The target is a bacterial SCP2 domain-containing protein.

Target sequence: MARLFTRELIDESIEVCNSDPAHLERAKLLTGKVILRALDCPGGTDVSVTYTFAGGKCEGYDFVEEPAPAPLRDKPFKPMLDGLARITANYGTFVKLDKGEIEPAAALNSPDYKIEGNMVMLMPLMQAVTSWTEKVRAVPKEY

Starting minibinder: QESALAKFLKKLAAKNYDFASPNFSESAKEKILREAKELLSEKEYALFKDVFKQPLEFAQFMNFVKNQ

This is the structural model for those sequences.
Amino acid sequence: MARLFTRELIDESIEVCNSDPAHLERAKLLTGKVILRALDCPGGTDVSVTYTFAGGKCEGYDFVEEPAPAPLRDKPFKPMLDGLARITANYGTFVKLDKGEIEPAAALNSPDYKIEGNMVMLMPLMQAVTSWTEKVRAVPKEY
Amino acid sequence: QESALAKFLKKLAAKNYDFASPNFSESAKEKILREAKELLSEKEYALFKDVFKQPLEFAQFMNFVKNQ
């Protein structure tokens, strides 16, 4: 079983979500790039994943992993140029989301969960992220 | 370019409603939905209405919007 923020789990998560018609309907307004950064992952790395979406379907991703604290922490985010949104949290926060200990809507206002991006896309992004999170929770994994 | 939904959400945030309050009036909710229906496209209205019907989730989202 793969851990969160590994290529193996990301590939499996994309397959599960892309093959789920209910998920695709909830996420259908999401088109563009979304960046997720998990800080202090197991093994002492930071991970940045840039997903590309078209009509809610994930078409692929770019994966960057660097020893923590990584230079990726210092990269500026340029809204609409780099993507629709960038989400940054410590690995442990993403684990809580995956376990259902916190919900995505509650995380929006948490100091442990930083969202950068265009407010225009936040509402469809929130619905897509909530649906994605719910589907990925069922994927067997390790932490 | 700013969408009709983004403009509506900013206006709504500026009104400082307490969306999570059990005392948040039904007449205020009805007015908000009427305004949304008049100003938003059918897709935007459907999305807004779906999230608006979840008072605690909507309150968390609007708090995020307000702090932007």
């Amino acid at each position: 079983m793969a851990r969160l923020f590994t290529r193996e789990l990301i590939d499996e998560s994309i397959e599960v979500c892309n093959s789920d018609p209910a998920h695709l309907e909830r996420a259908k307004l999401l088109t563009g790039k979304v960046i997720l950064r998990a800080l202090d992952c197991p093994g002492g790395t930071d991970v940045s994943v840039t997903y590309t979406f078209a009509g809610g379907k994930c078409e692929g991703y770019d994966f960057v992993e660097e020893p923590a604290p990584a230079p990726l922490r210092d990269k500026p985010f340029k809204p609409m140029l780099d993507g629709l949104a960038r989400i940054t949290a410590n690995y442990g926060t993403f684990v809580k989301l995956d376990k259902g200990e916190i919900e995505p809507a509650a995380a929006l206002n948490s100091p442990d969960y930083k969202i950068e991006g265009n407010m225009v896309m936040l509402m469809p992004l929130m619905q897509a992220v909530t649906s994605w999170t719910e589907k990925v929770r069922a994927v067997p994994k390790e932490y | 370019q700013e969408s009709a939904l983004a403009k509506f959400l900013k206006k709504l945030a500026a009104k400082n409603y307490d969306f999570a309050s059990p005392n948040f009036s039904e007449s205020a909710k009805e007015k908000i939905l009427r305004e949304a229906k008049e100003l938003l496209s059918e897709k935007e209205y459907a999305l807004f209405k779906d999230v608006f019907k979840q008072p605690l989730e909507f309150a968390q989202f609007m708090n995020f919007v307000k702090n932007q």

Every structure and binding outcome here comes from computation, not from measurement.

Trial 1: What does K10G+L47F do to the starting design, our initial template?

Result: A large predicted loss. In the template, binder Lys10 on helix 1 rests against target Met119, while Leu47 on helix 3 meets target Leu29, Met123, Pro124 and Gln127. The variant cannot be placed reliably on the target. Glycine removes a side chain and tends to loosen helices, and phenylalanine may crowd the leucine's site, so either could be responsible.

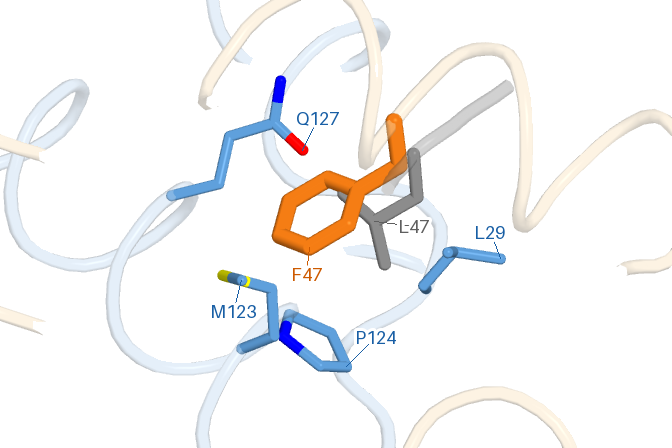
L47F beside target Leu29, Met123, Pro124 and Gln127, with the old side chain gray, the new one orange and target residues blue. The close-ups each come from a single predicted structure, whose polar contacts are dashed; the description keeps to bonds found in a majority of the models.

Trial 2: How does F48M fare?

Result: Predicted affinity is lower. Binder Phe48, on helix 3, only grazes target Met123, yet with methionine there the binding mode becomes uncertain. So faint a contact does not explain the loss, though the rigid ring may help support the binder's own fold.

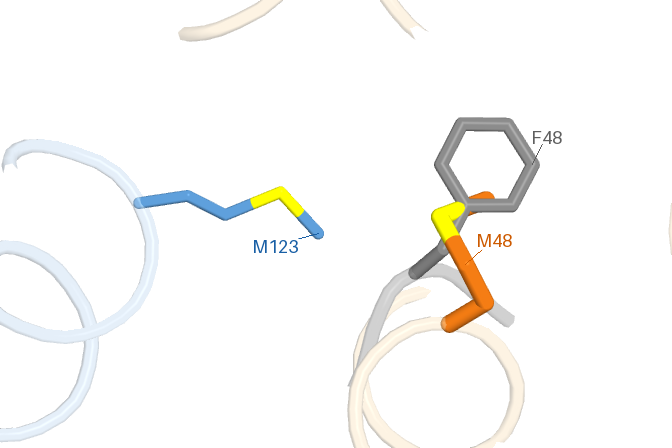
F48M next to target Met123.

Trial 3: What happens with L47A+Q60I?

Result: The pair underperforms in silico. Alanine removes most of the side chain that binder Leu47 lays against target Met123 and Pro124. On helix 4, isoleucine cannot reproduce the hydrogen bond from the Gln60 side chain to the backbone of target Ala106. No dependable complex emerges, and the two possible costs cannot be separated.

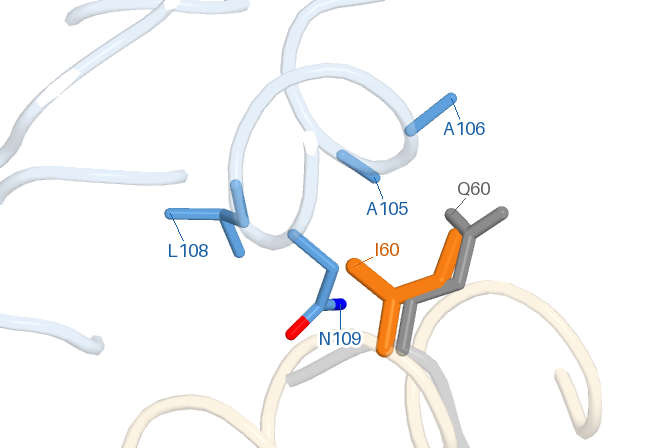
Q60I near target Ala105, Ala106, Leu108 and Asn109, with the variant overlaid on the template's pose.

Trial 4: What about the neighbouring mutations Q60K+F61Y?

Result: A predicted loss. Binder Gln60 lies against target Ala105 and Ala106, and Phe61 occupies a hydrophobic patch formed by target Leu108, Leu122, Met123 and Met126. The mutations bring a positive charge and a hydroxyl to these largely nonpolar surfaces. Either could be costly to bury, but the variant's placement is too uncertain to tell.

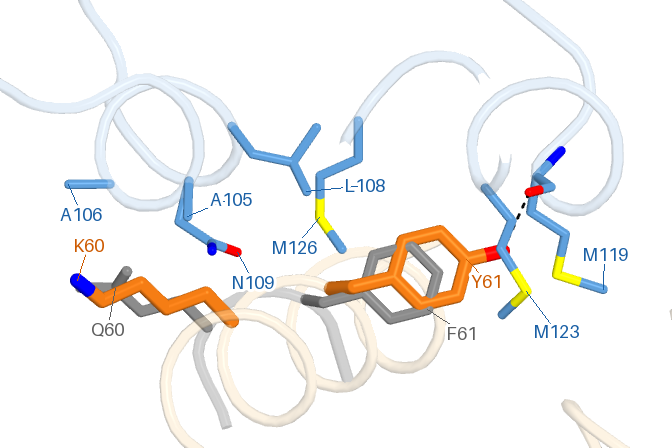
Q60K+F61Y among target Ala105, Ala106, Leu108, Asn109, Met123 and Met126.

Trial 5: What does F61Y do alone?

Result: Predicted affinity is essentially unchanged, and the template stays. Binder Tyr61 keeps the ring's hydrophobic partners and adds a hydrogen bond to target Gln127, while binder Gln60 trades its bond to the target's Ala106 backbone for one to Asn109. Since tyrosine is tolerated here, the previous loss probably involves Q60K.

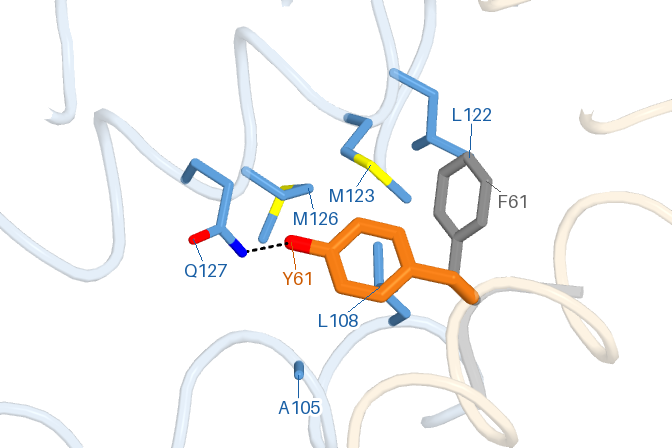
F61Y with target Leu108, Leu122, Met123, Met126 and Gln127.

Trial 6: How does V51Y+F64I compare with the template?

Result: It underperforms badly in silico. Binder Val51 on helix 3 fits against target Met123, Met126 and Gln127, and Phe64 on helix 4 covers target Leu108, Ile115 and Leu122. The variant has no clear binding mode. Tyrosine may be too bulky for the first site, or isoleucine too short for the second.

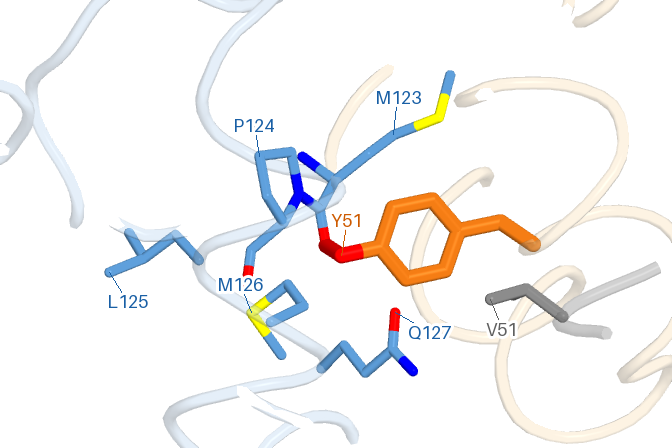
V51Y beside the target stretch from Met123 to Gln127.

Trial 7: What is the effect of E57D?

Result: Predicted affinity drops. Binder Glu57, on helix 4, touches target Ala105. Aspartate keeps the charge but is one methylene shorter and less at home in a helix. Reach or helix stability may therefore matter, although there is no trustworthy structure of the variant complex to check.

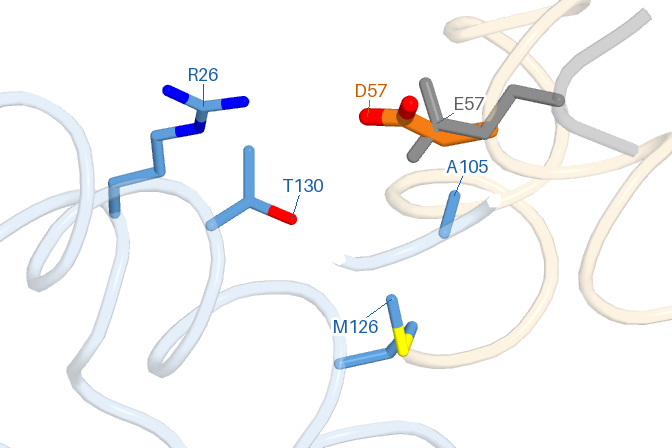
E57D with target Arg26, Ala105, Met126 and Thr130.

Trial 8: Where does F48N+Q60S lead?

Result: To a predicted loss, with the binder's position left in doubt. Asparagine replaces the binder's hydrophobic ring near target Met123 with a small polar group. Serine may be too short to reach the backbone of target Ala106 as Gln60 does. Both are plausible contributors.

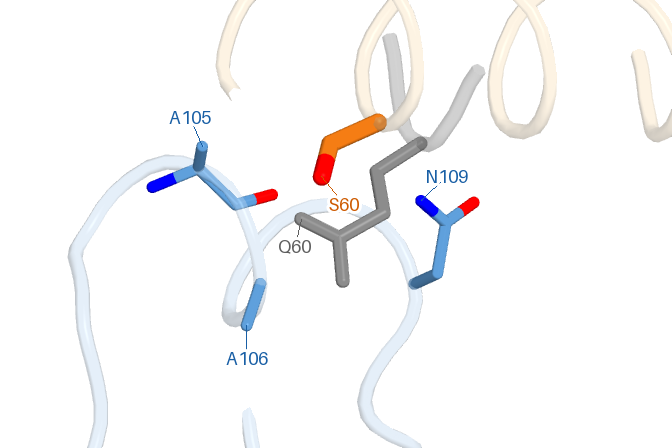
Q60S near target Ala105, Ala106 and Asn109.

Trial 9: How does the design respond to F64L?

Result: Predicted affinity is far lower, and no convincing complex is found. Leucine is still hydrophobic, but it lacks the broad, flat face that binder Phe64 presents to target Leu108, Ile115 and Leu122. This single mutation suggests that size and shape matter here, which also fits the loss with F64I in trial 6.

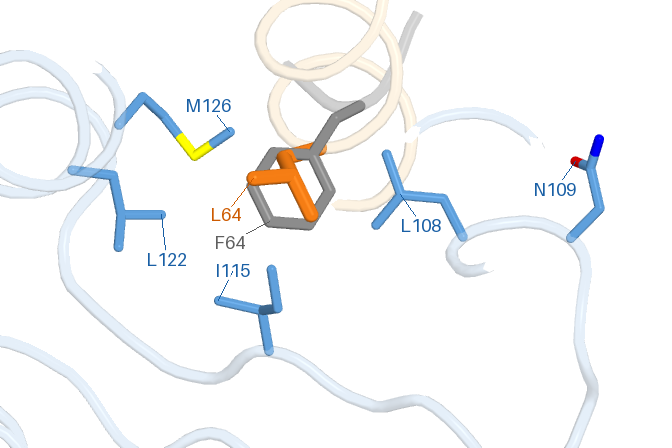
F64L among target Leu108, Asn109, Ile115, Leu122 and Met126.

Trial 10: What comes of L47E+N63A?

Result: A large predicted gain, and this becomes the template. Binder Glu47 keeps the leucine's contacts with target Leu29, Met123 and Pro124, but not Gln127. On helix 4, Ala63 gives up the asparagine's hydrogen bond to target Asn109 and now only brushes it. Binder Leu9 and Phe61 both pick up target Met119, while Phe61 leaves Leu122.

Glutamate may suit an edge site, packing with its carbon stem while its charge stays in water. Alanine favors helices and may let this one settle differently. Neither mutation can take the credit alone.

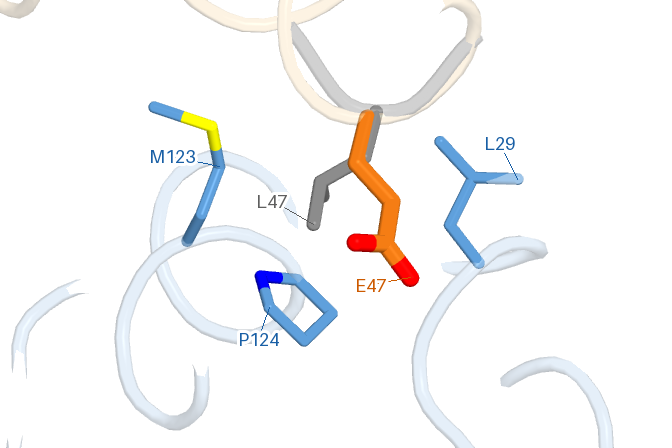
L47E beside target Leu29, Met123 and Pro124, with the old binder overlaid on the new pose.

Trial 11: What does E47L+A63K do to this template?

Result: It underperforms in silico. Restored binder Leu47 touches the same target residues as the glutamate, and Lys63 leans on target Asn109. Binder Val51 shifts from target Met126 to Met123 and Gln127. The contacts offer no clear cause, though the result fits a preference for glutamate at 47, a small residue at 63, or both.

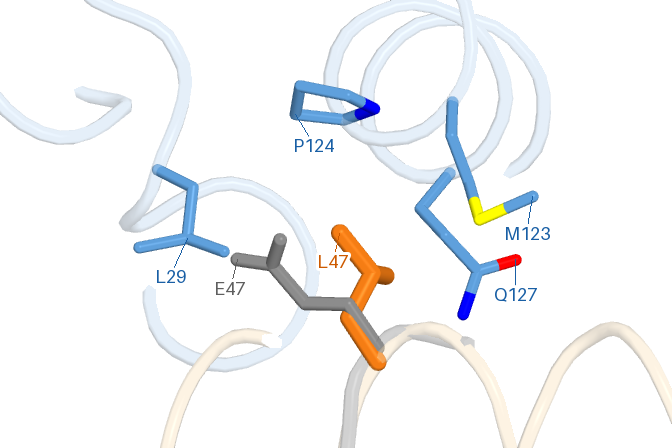
E47L with target Leu29, Met123, Pro124 and Gln127, the old binder overlaid on the new pose.

Trial 12: How does D50E+F61Y turn out?

Result: As a predicted loss. On binder helix 3, Glu50 keeps the aspartate's contact with target Leu29 but loses Gln127. Binder Tyr61 hydrogen-bonds to the backbone of target Met119 and leaves Leu108, while binder Leu9 and Gln68 lose touch with Met119. The new bond may not repay the lost packing, but tyrosine was neutral earlier, so D50E or the changed template could be the difference.

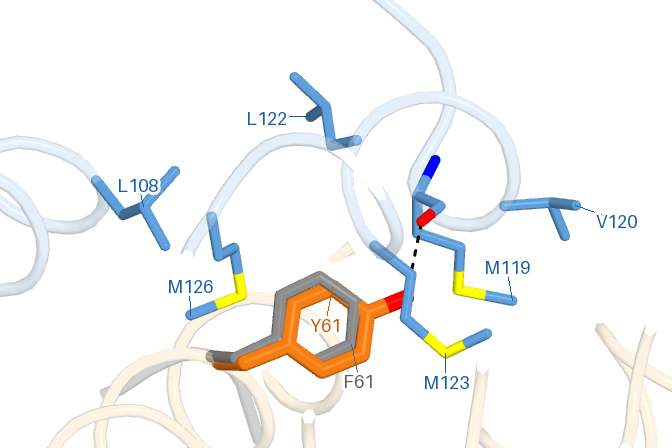
F61Y among target Leu108, Met119, Met123 and Met126.

Trial 13: What happens with A6E+Q54N?

Result: The pair outperforms the template in silico and is carried forward. On binder helix 1, Ala6 hardly reaches target Met119 and Val120, whereas the longer Glu6 lies against both. In a binder loop, Asn54 gives up the glutamine's faint contact with target Gln127. Binder Glu57 also moves from target Ala105 to Gln127 and Thr130. The added reach at position 6 is an appealing explanation, but the loop change could matter too.

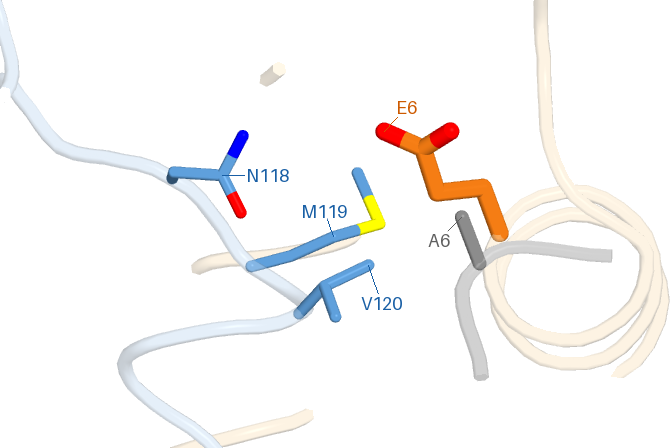
A6E beside target Asn118, Met119 and Val120.

Trial 14: What is the effect of L5I+E57Y?

Result: A large predicted loss. Binder Leu5 on helix 1 sits against target Val120 and Met123, but Ile5 merely skims Met123. Binder Glu57 forms a salt bridge with target Arg26 in the template, which neutral tyrosine cannot do. The binder docks differently, with Tyr57 against target Met80, Leu84 and Met121 and hydrogen-bonded to the Met80 backbone. These new contacts apparently do not make up for the old arrangement.

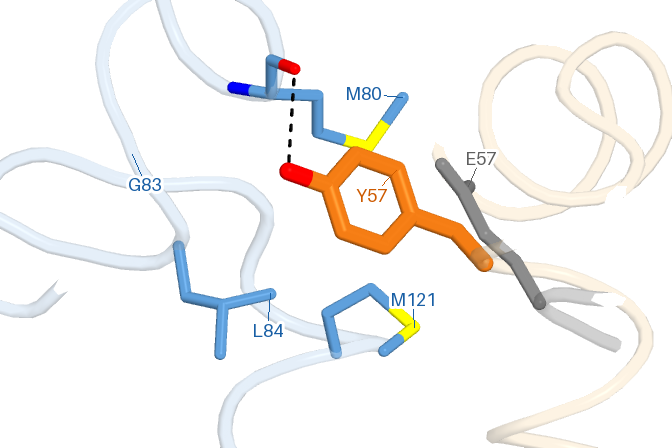
E57Y near target Met80, Gly83, Leu84 and Met121, with the old binder overlaid on the new pose.

Trial 15: What does Q60I do alone?

Result: Predicted affinity is higher, and Ile60 joins the template. By now binder Gln60 has left target Ala105 and Ala106 for Pro104 and Met126. Isoleucine keeps these nonpolar partners and probably suits them better than an amide does. The same mutation was part of a loss in trial 3, but there it came with L47A and started from different surroundings.

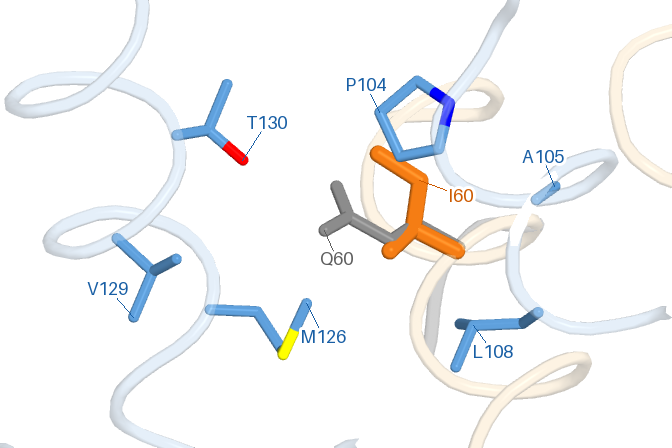
Q60I with target Pro104, Ala105, Leu108, Met126, Val129 and Thr130.

Trial 16: How does F61A+A63V fare?

Result: Predicted affinity falls steeply, and the binder finds no reliable placement. Alanine strips away the ring that binder Phe61 sets among target Met119, Met123 and Met126, probably leaving a gap. Branched valine may also fit poorly where binder Ala63 now nestles against target Ala105 and Leu108.

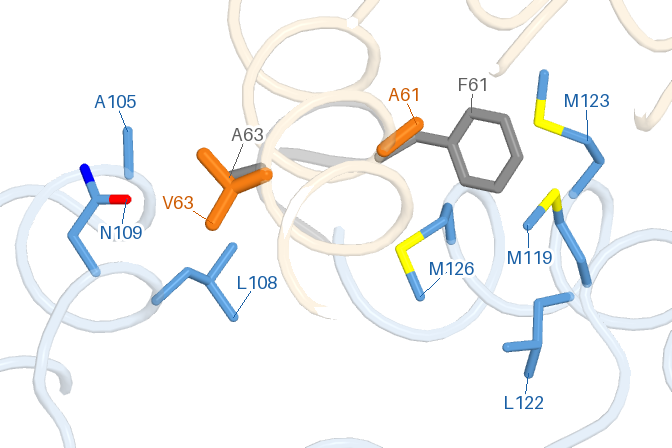
F61A+A63V among target Ala105, Leu108, Met119, Met123 and Met126.

Trial 17: What about Q68L, at the binder's C-terminus?

Result: It underperforms by a wide margin in silico. Binder Gln68 touches target Met119, and leucine keeps that contact while adding target Ile115, Glu116 and Gly117. Binder Phe61 also gains target Leu122. The contacts do not explain this loss, a reminder that touching more of the target need not improve a design.

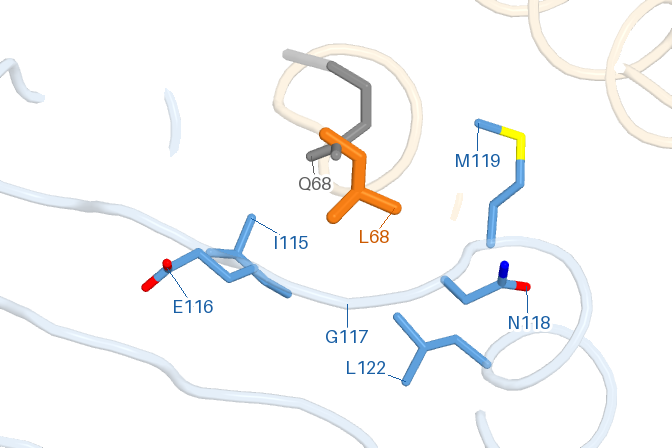
Q68L beside the target stretch from Ile115 to Met119, and Leu122.

Trial 18: What comes of V51N+E57D?

Result: Predicted affinity is lower. Binder Asn51 puts a polar group against target Met123 and exchanges the valine's Met126 contact for Pro124. Binder Asp57 gains a hydrogen bond to target Thr130 but loses the salt bridge to Arg26. E57D was also unfavorable alone in trial 7, so the shorter acid is a reasonable suspect, though V51N may add to the cost.

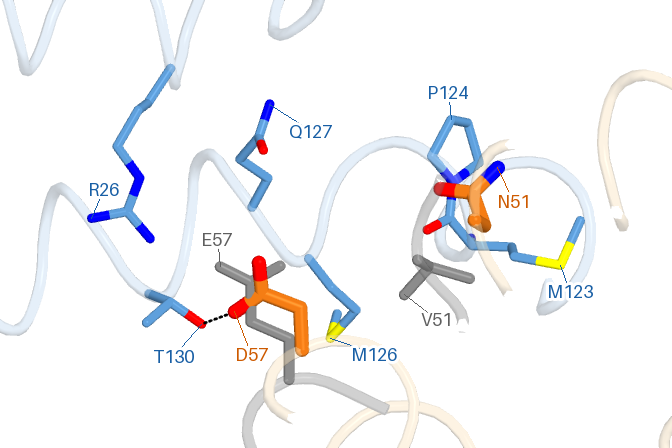
V51N+E57D with target Arg26, Met123, Pro124, Met126, Gln127 and Thr130.

Trial 19: How does the design respond to L5Y+E47Y?

Result: With a large predicted loss. In the template, binder Leu5 meets target Val120 and Met123, and Glu47 rests on target Pro124. A bulky ring may overfill either site, echoing L47F in trial 1, but the variant's binding mode is unresolved and neither mutation is tested alone.

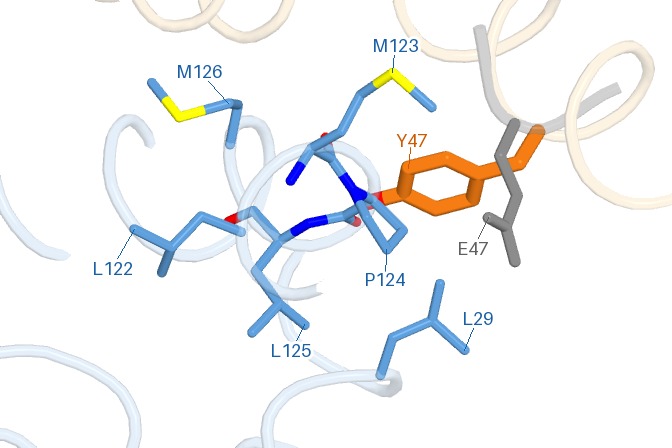
E47Y near target Leu29, Met123 and Pro124, with the variant overlaid on the template's pose.

The best design overall is the template from trial 15. It carries A6E+L47E+Q54N+Q60I+N63A, has a confidently modelled interface and far outperforms the starting design in silico.

Final sequence: QESALEKFLKKLAAKNYDFASPNFSESAKEKILREAKELLSEKEYAEFKDVFKNPLEFAIFMAFVKNQ

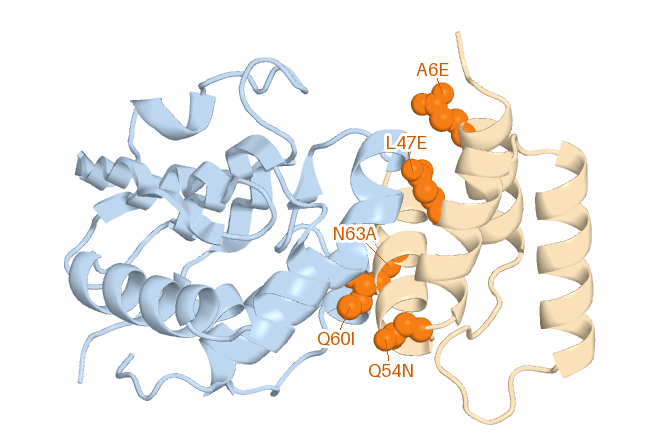
The whole final complex, with the target pale blue, the binder pale orange and side chains that differ from the start as orange spheres.

For this target, the predictions favor hydrophobic cover over its Met119, Met123 and Met126. The binder supplies it with Leu5 and Leu9 on helix 1, Phe48 and Val51 on helix 3, and Ile60, Phe61, Phe64 and Val65 on helix 4. Single mutations support phenylalanine at 48 and 64, and isoleucine at 60 once that position faces target Pro104 and Met126. Position 61 appears to need an aromatic ring.

Around that patch, the predictions favor glutamate at binder position 57, where it can reach target Arg26. They also favor binder Glu6 against target Met119 and Val120, Glu47 against target Pro124, and a small Ala63 against target Ala105 and Leu108, although the evidence for these comes only from paired mutations.

The clearest things to avoid in the binder are leucine at 64 or 68, methionine at 48 and aspartate at 57. Paired mutations also caution against bulky rings at 5, 47 and 51, lysine at 60 and alanine at 61.